# Nanobody design against a Burkholderiales DUF4880 protein

The target was a DUF4880 domain-containing protein from Burkholderiales, and the sequence used may represent a single domain.

Target sequence: MTQEQDDPIWSTAWQWVQREYDHESFDARARAEMTAWLLADPLHRKAYDRAARLWLLAGLVPPAATE

The binder was a 126-residue nanobody, numbered sequentially rather than by an antibody scheme.

Starting design: QVQLQESGGGLVQAGGSLRLSCAASERISNFFFMGWFRQGPGKEREFAAAIKISLGIAYYADSVKGRFTISRDNDKNTVYLQMNSLKPDDTAVYYCAAIPKNTGGSNRPRRRFAYWGQGTQVTVSS

Structure prediction before any mutation:
């Protein structure tokens, strides 16, 4: 599953997870767009769930360098 | 300051069930994830379960998958951990933790799980 970096569905899902976390007030328009994309195809929802899981698990590992 | 308060721990026989609660001092819709970690005797703290608050999507460590269920109640600002088919190896202090939504910019936290409860003891006797 780590081999989806060139997959457009995976890339889109990852960008949505990142935007949802890193965007100030991830606004109502962005949420509506993400929701529509998730509903359009079961593969989109599956990719989003996997991206959110990866995001979560990556956050459990401490940073490689202390700053 | 965000506070997380765990409850529901205790002593239970193997095969039994417990339900843990984690009440937050603010709306849980302000969080990206909430979850549960645990630390057994002589072990490092480990991830058990988390829920992505916006969509209610749950994630589990392999050791608890199928036995534990995480859920949320936005109206009560509370996350729950239903623990079934408990084993002695589940004995641990269970900690609630939360990842706040990032407000943007370059000021990212070093630890995503920024808020932690004090923990509640779960003891499973054989």

The site was mostly helical, combining the target's hydrophobic Y21, Y48, W55, L56 and L60 with charged residues such as E20, D49 and R53, and a loop at D22 to E24. All structures and outcomes here were computed, and none was confirmed by experiment. Every substitution was made in the nanobody and judged against the working design, the best one up to that point.

## 1. R112L

In CDR3, R112 lay against the target's W55 and G59 and hydrogen-bonded to the W55 backbone. With leucine there, the modelled interaction got weaker. No reliable pose emerged, but leucine's inability to make that side-chain bond may have mattered.

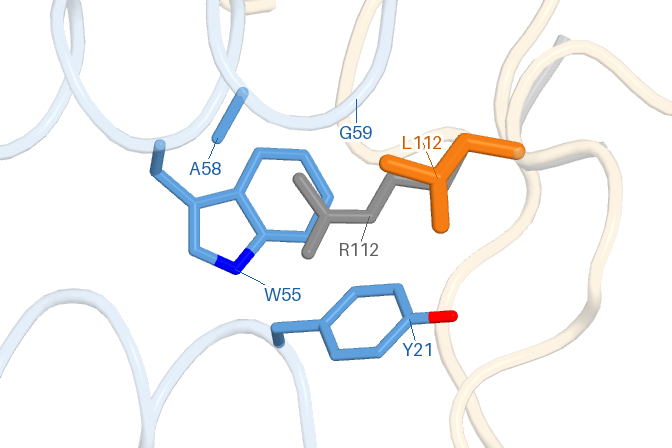
R112L near target Y21, W55, A58 and G59, with the old side chain gray, the new one orange and target residues blue. Only one of the repeated predictions is pictured each time, with dashes for its possible hydrogen bonds; the text counts only contacts that most of the models share.

## 2. F32R

F32 of CDR1 nestled against the target's E20, Y21 and W55. Arginine was predicted to impair binding severely, and the complex could not be modelled with confidence. A charged side chain probably suited this largely aromatic patch poorly, despite the nearby glutamate.

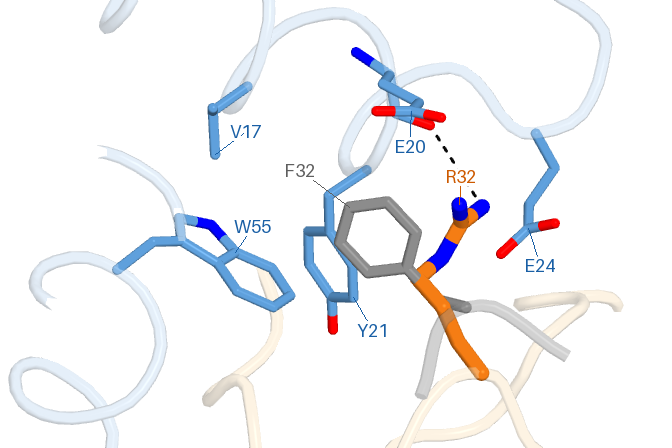
F32R beside target V17, E20, Y21 and W55.

## 3. R112P

Proline replaced the arginine that contacted target W55 and G59. This variant was a much poorer predicted binder, with an uncertain pose. Proline offers no hydrogen-bond donor and restricts the backbone, and either could have contributed.

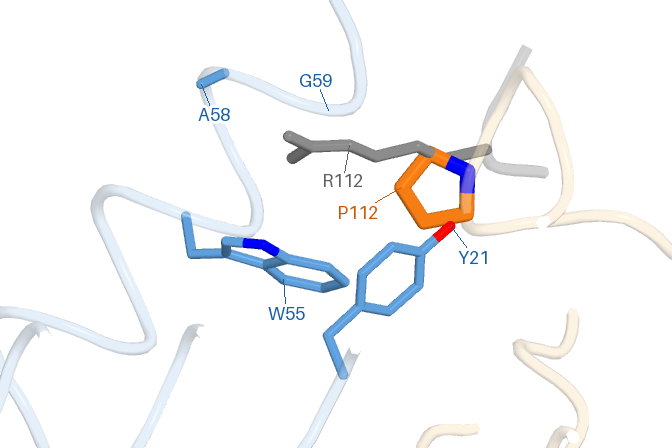
R112P near target Y21, W55, A58 and G59.

## 4. R110Y

R110, in CDR3, only grazed the target's tail at P63 and A65 to E67. Tyrosine left the modelled interaction essentially unchanged. Its ring rested on P63, a peripheral contact that apparently added little, and the arginine was kept.

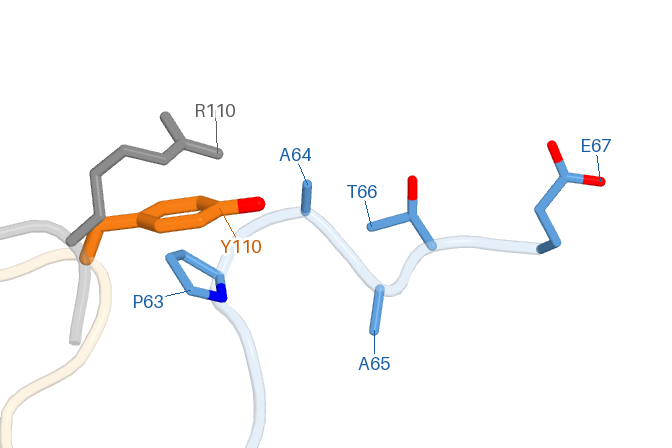
R110Y alongside target residues P63 to E67.

## 5. K52Y

In CDR2, K52 formed a salt bridge with target E20 and both leaned on and hydrogen-bonded to Y48. The modelled interaction became far weaker with tyrosine. There was no dependable pose to inspect, though the rigid ring may have been too bulky for this space.

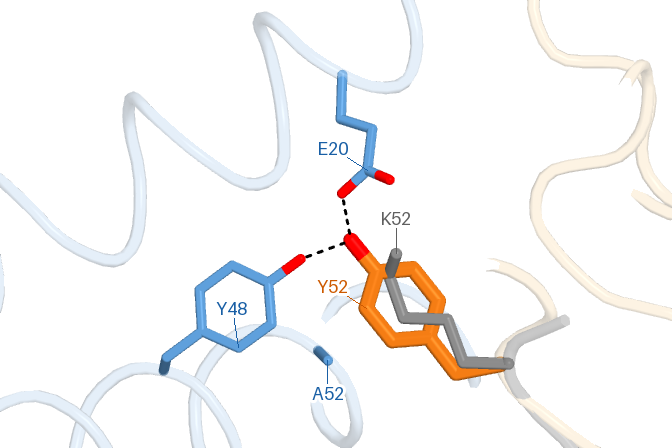
K52Y among target E20, Y48 and A52.

## 6. R108K

R108 of CDR3 had no persistent contact with the target. Swapping it for lysine had no clear effect on predicted binding. Lysine found no lasting partner either, as might be expected when the charge stays the same, and it was not adopted.

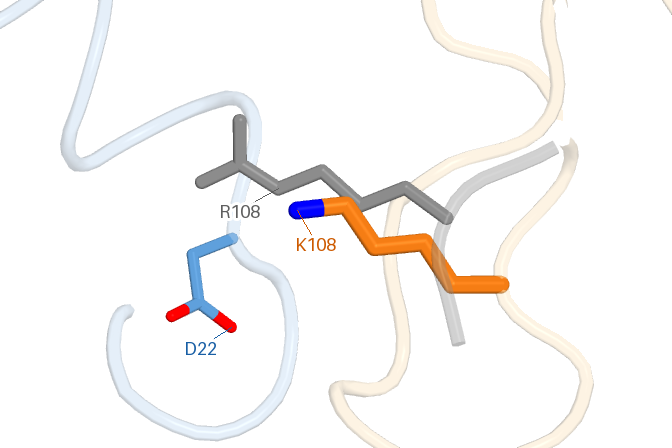
R108K with target D22.

## 7. N102L

N102 in CDR3 touched target Y21, paired with it backbone to backbone, and hydrogen-bonded to D22. The leucine variant was about as good a predicted binder as the working design. It kept both Y21 contacts and traded the D22 bond for a backbone bond with H23, suggesting that this position worked largely through its main chain. The working design stayed as it was.

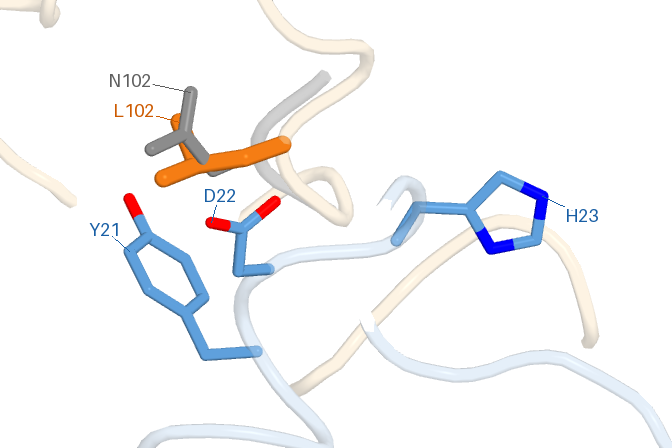
N102L beside target Y21, D22 and H23.

## 8. Y59R and G104L

Y59 of CDR2 covered the target's A52, R53 and L56 and hydrogen-bonded to the D49 backbone, while G104 of CDR3 brushed E24. Together, arginine at 59 and leucine at 104 were predicted to impair binding greatly. No trustworthy pose resulted. Repulsion from target R53 was one possible cause, and lost loop flexibility at 104 another.

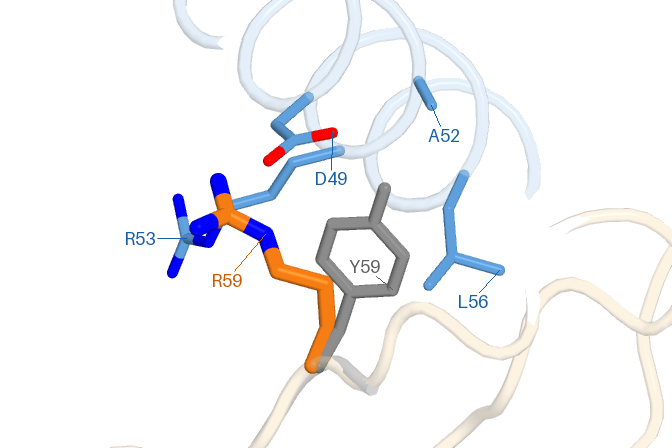
Y59R near target D49, A52, R53 and L56, with the variant laid onto the earlier design's pose.

## 9. G104E and R112K

Glutamate replaced G104, at the fringe of target E24, and lysine replaced R112, the partner of W55 and G59. The pair weakened the modelled interaction. E104 remained marginal, while K112 lost the W55 contacts and scarcely reached G59. Positive charge alone seemed not to reproduce arginine's role, although placing an acid near E24 could also have hurt.

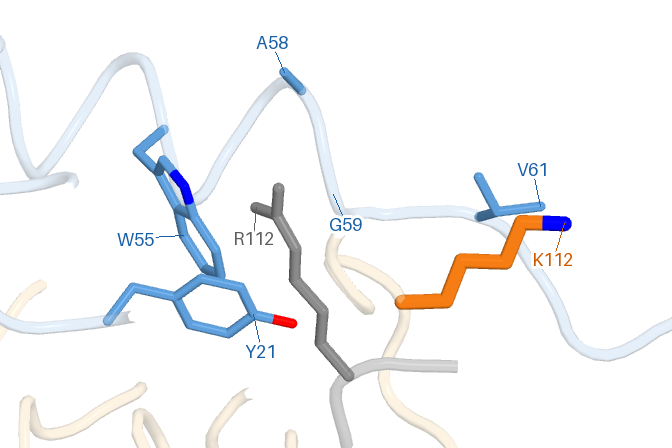
R112K near target Y21, W55, A58, G59 and V61.

## 10. K101F

K101 in CDR3 sat close to the like charge of target R31. Phenylalanine was predicted to improve binding, and this variant became the working design. The ring settled against E20, Y21 and H23, so the gain plausibly came from both relieving repulsion and adding contact surface.

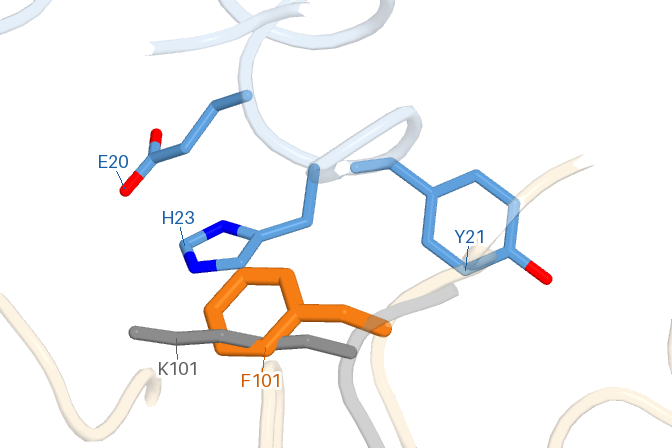
K101F with target E20, Y21 and H23.

## 11. K52L and N102L

In the new working design, K52 bridged to target E20, hydrogen-bonded to Y48 and touched Y48 and A52. N102 contacted Y21 and bonded to D22 and the Y21 and H23 backbones. Leucine at both positions gave a better predicted binder, and both were carried forward.

L52 retained only the packing against Y48, so the salt bridge was dispensable here, and leucine perhaps fitted where tyrosine was too large. L102 kept the backbone bonds and lay against Y21 and D22. The earlier neutral result for N102L pointed toward K52L as the source of the gain, but that test preceded K101F, leaving the credit uncertain.

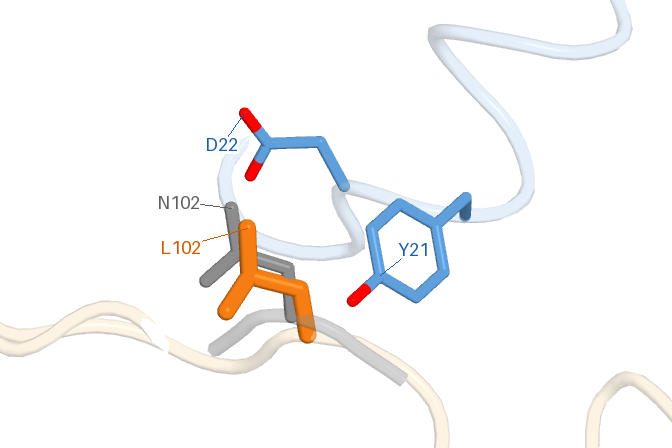
N102L beside target Y21 and D22.

## 12. F113I

F113 of CDR3 rested on the target's L56 and L60. With isoleucine, the modelled interaction got weaker. I113 left both leucines and only skimmed Y21. The binder also lost contacts from F47 to L60, A50 to L56 and Y59 to the D49 backbone, while gaining others with target V17, L57 and P63. This suggested that the phenyl ring had helped seat the whole nanobody.

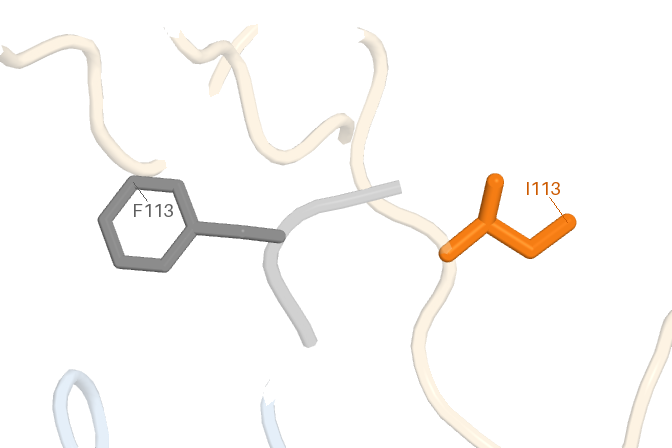
F113I with the old binder laid onto the new pose and no target residue close enough to draw.

## 13. F32L and F101Y

Leucine replaced F32, which contacted target E20, Y21 and W55, and tyrosine replaced F101, which contacted E20, Y21 and H23. The result was a poorer predicted binder. L32 kept the same partners, Y101 lost Y21, and the binder's R108 gained a salt bridge with D22. Looser packing around Y21 might explain the decline, but neither substitution was tested alone.

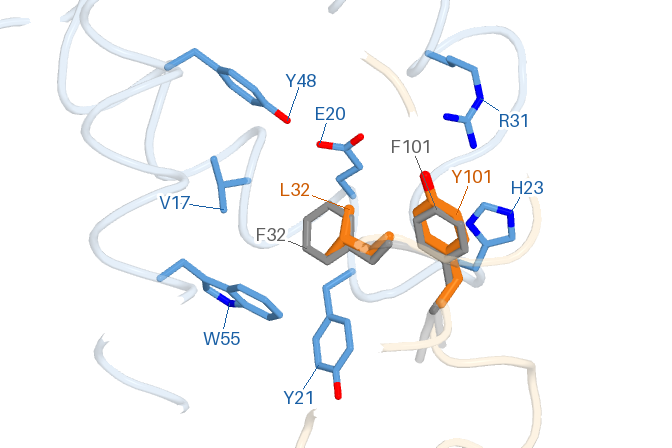
F32L and F101Y amid target V17, E20, Y21, H23, R31, Y48 and W55.

## 14. R112P

Proline was tried again, now in the updated working design, where R112 still contacted target W55 and G59. It was predicted to impair binding sharply. P112 touched both residues but lacked the hydrogen bond to the W55 backbone. The binder's F113 lost L56 and L60, and F47 lost L60, although F32 gained V17. Proline probably disturbed the neighbouring hydrophobic contacts as well as removing the bond.

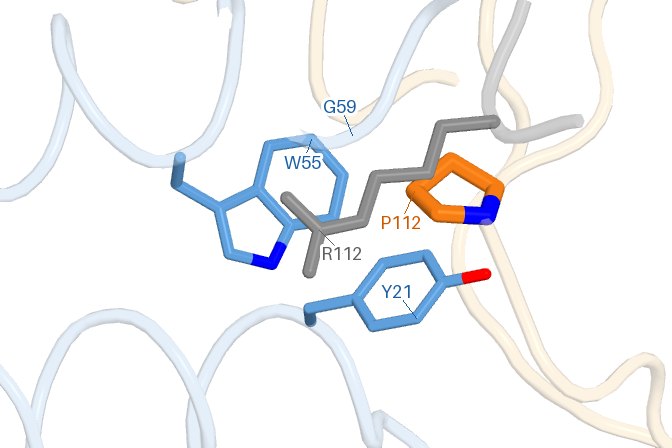
R112P near target Y21, W55 and G59, with the old binder laid onto the new pose.

## 15. F113L

Leucine took the place of the phenylalanine lying on target L56 and L60. The modelled interaction weakened greatly. Like isoleucine, L113 made only a glancing contact with Y21. The binder's F47 shifted from L60 to L57, and Y59 lost A52 and its backbone bond to D49. Hydrophobicity seemed insufficient without the ring's size and shape, though the contacts did not explain why leucine fared worse than isoleucine.

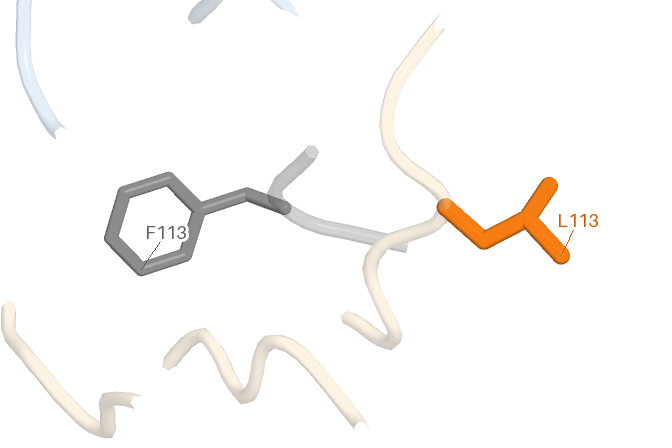
F113L with the old binder laid onto the new pose and no target residue within drawing range.

## 16. T103N

T103 in CDR3 made faint contact with target H23. Asparagine left predicted binding about where it was. N103 grazed E24 instead, and the binder's G105 gained a backbone hydrogen bond to E24. These changes at the rim apparently counted for little, and threonine stayed.

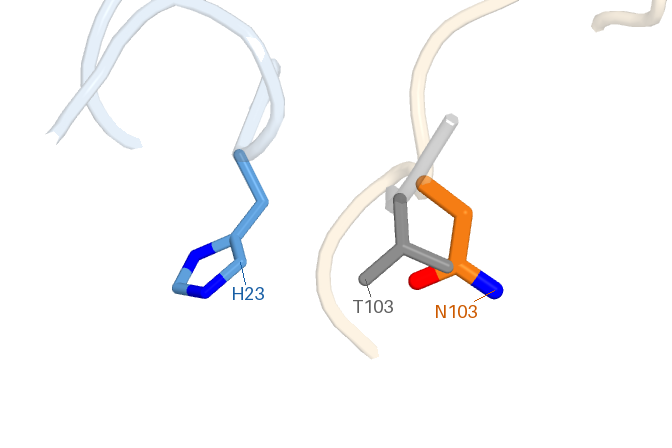
T103N next to target H23.

## 17. Y59V

Y59 still spanned target A52, R53 and L56 and bonded to the D49 backbone. Valine strengthened the modelled interaction and was kept. V59 gave up the D49 bond and contacted R53, L56 and L57. The binder's I57 and the A58 backbone now engaged R53, and R108 formed a salt bridge with D22. A compact, uncharged side chain probably let CDR2 settle more closely against the helix.

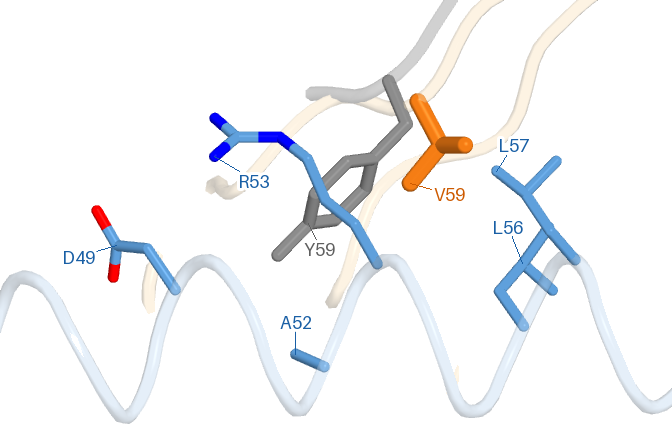
Y59V against target D49, A52, R53, L56 and L57.

## The final design

The best design carried K52L, Y59V, K101F and N102L. It was a far better predicted binder than the start, with a confidently modelled interface.

Final design: QVQLQESGGGLVQAGGSLRLSCAASERISNFFFMGWFRQGPGKEREFAAAILISLGIAVYADSVKGRFTISRDNDKNTVYLQMNSLKPDDTAVYYCAAIPFLTGGSNRPRRRFAYWGQGTQVTVSS

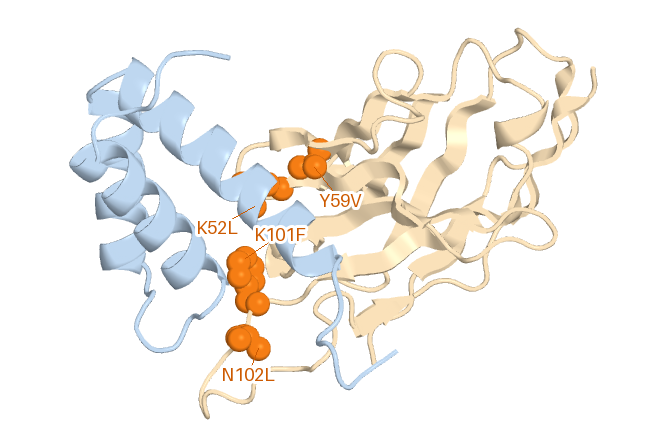
The final complex, with the target pale blue, the binder pale orange and side chains that differ from the start shown as orange spheres.

## What the predictions favor

The predictions favored hydrophobic cover for the target's W55, L56, L57 and L60, supplied by the binder's F33, F37, F47, A50, V59, I99 and F113. Position 113 preferred phenylalanine to smaller aliphatic side chains, whereas 59 did better with valine than tyrosine. Arginine was the best residue tried at 112, where it reached the W55 backbone.

Around target E20, Y21 and H23, the models favored phenylalanine at binder positions 32 and 101 and backbone pairing at 102, which accepted asparagine or leucine. Against target Y48, leucine at 52 served without a salt bridge, in combination with L102. The substitutions tried at 103, 108 and 110 made little difference.

The predictions argued against arginine at 32, tyrosine at 52, proline or leucine at 112, and lysine at 101, near target R31. The pairs Y59R with G104L, G104E with R112K, and F32L with F101Y were also disfavored, without showing which member was responsible.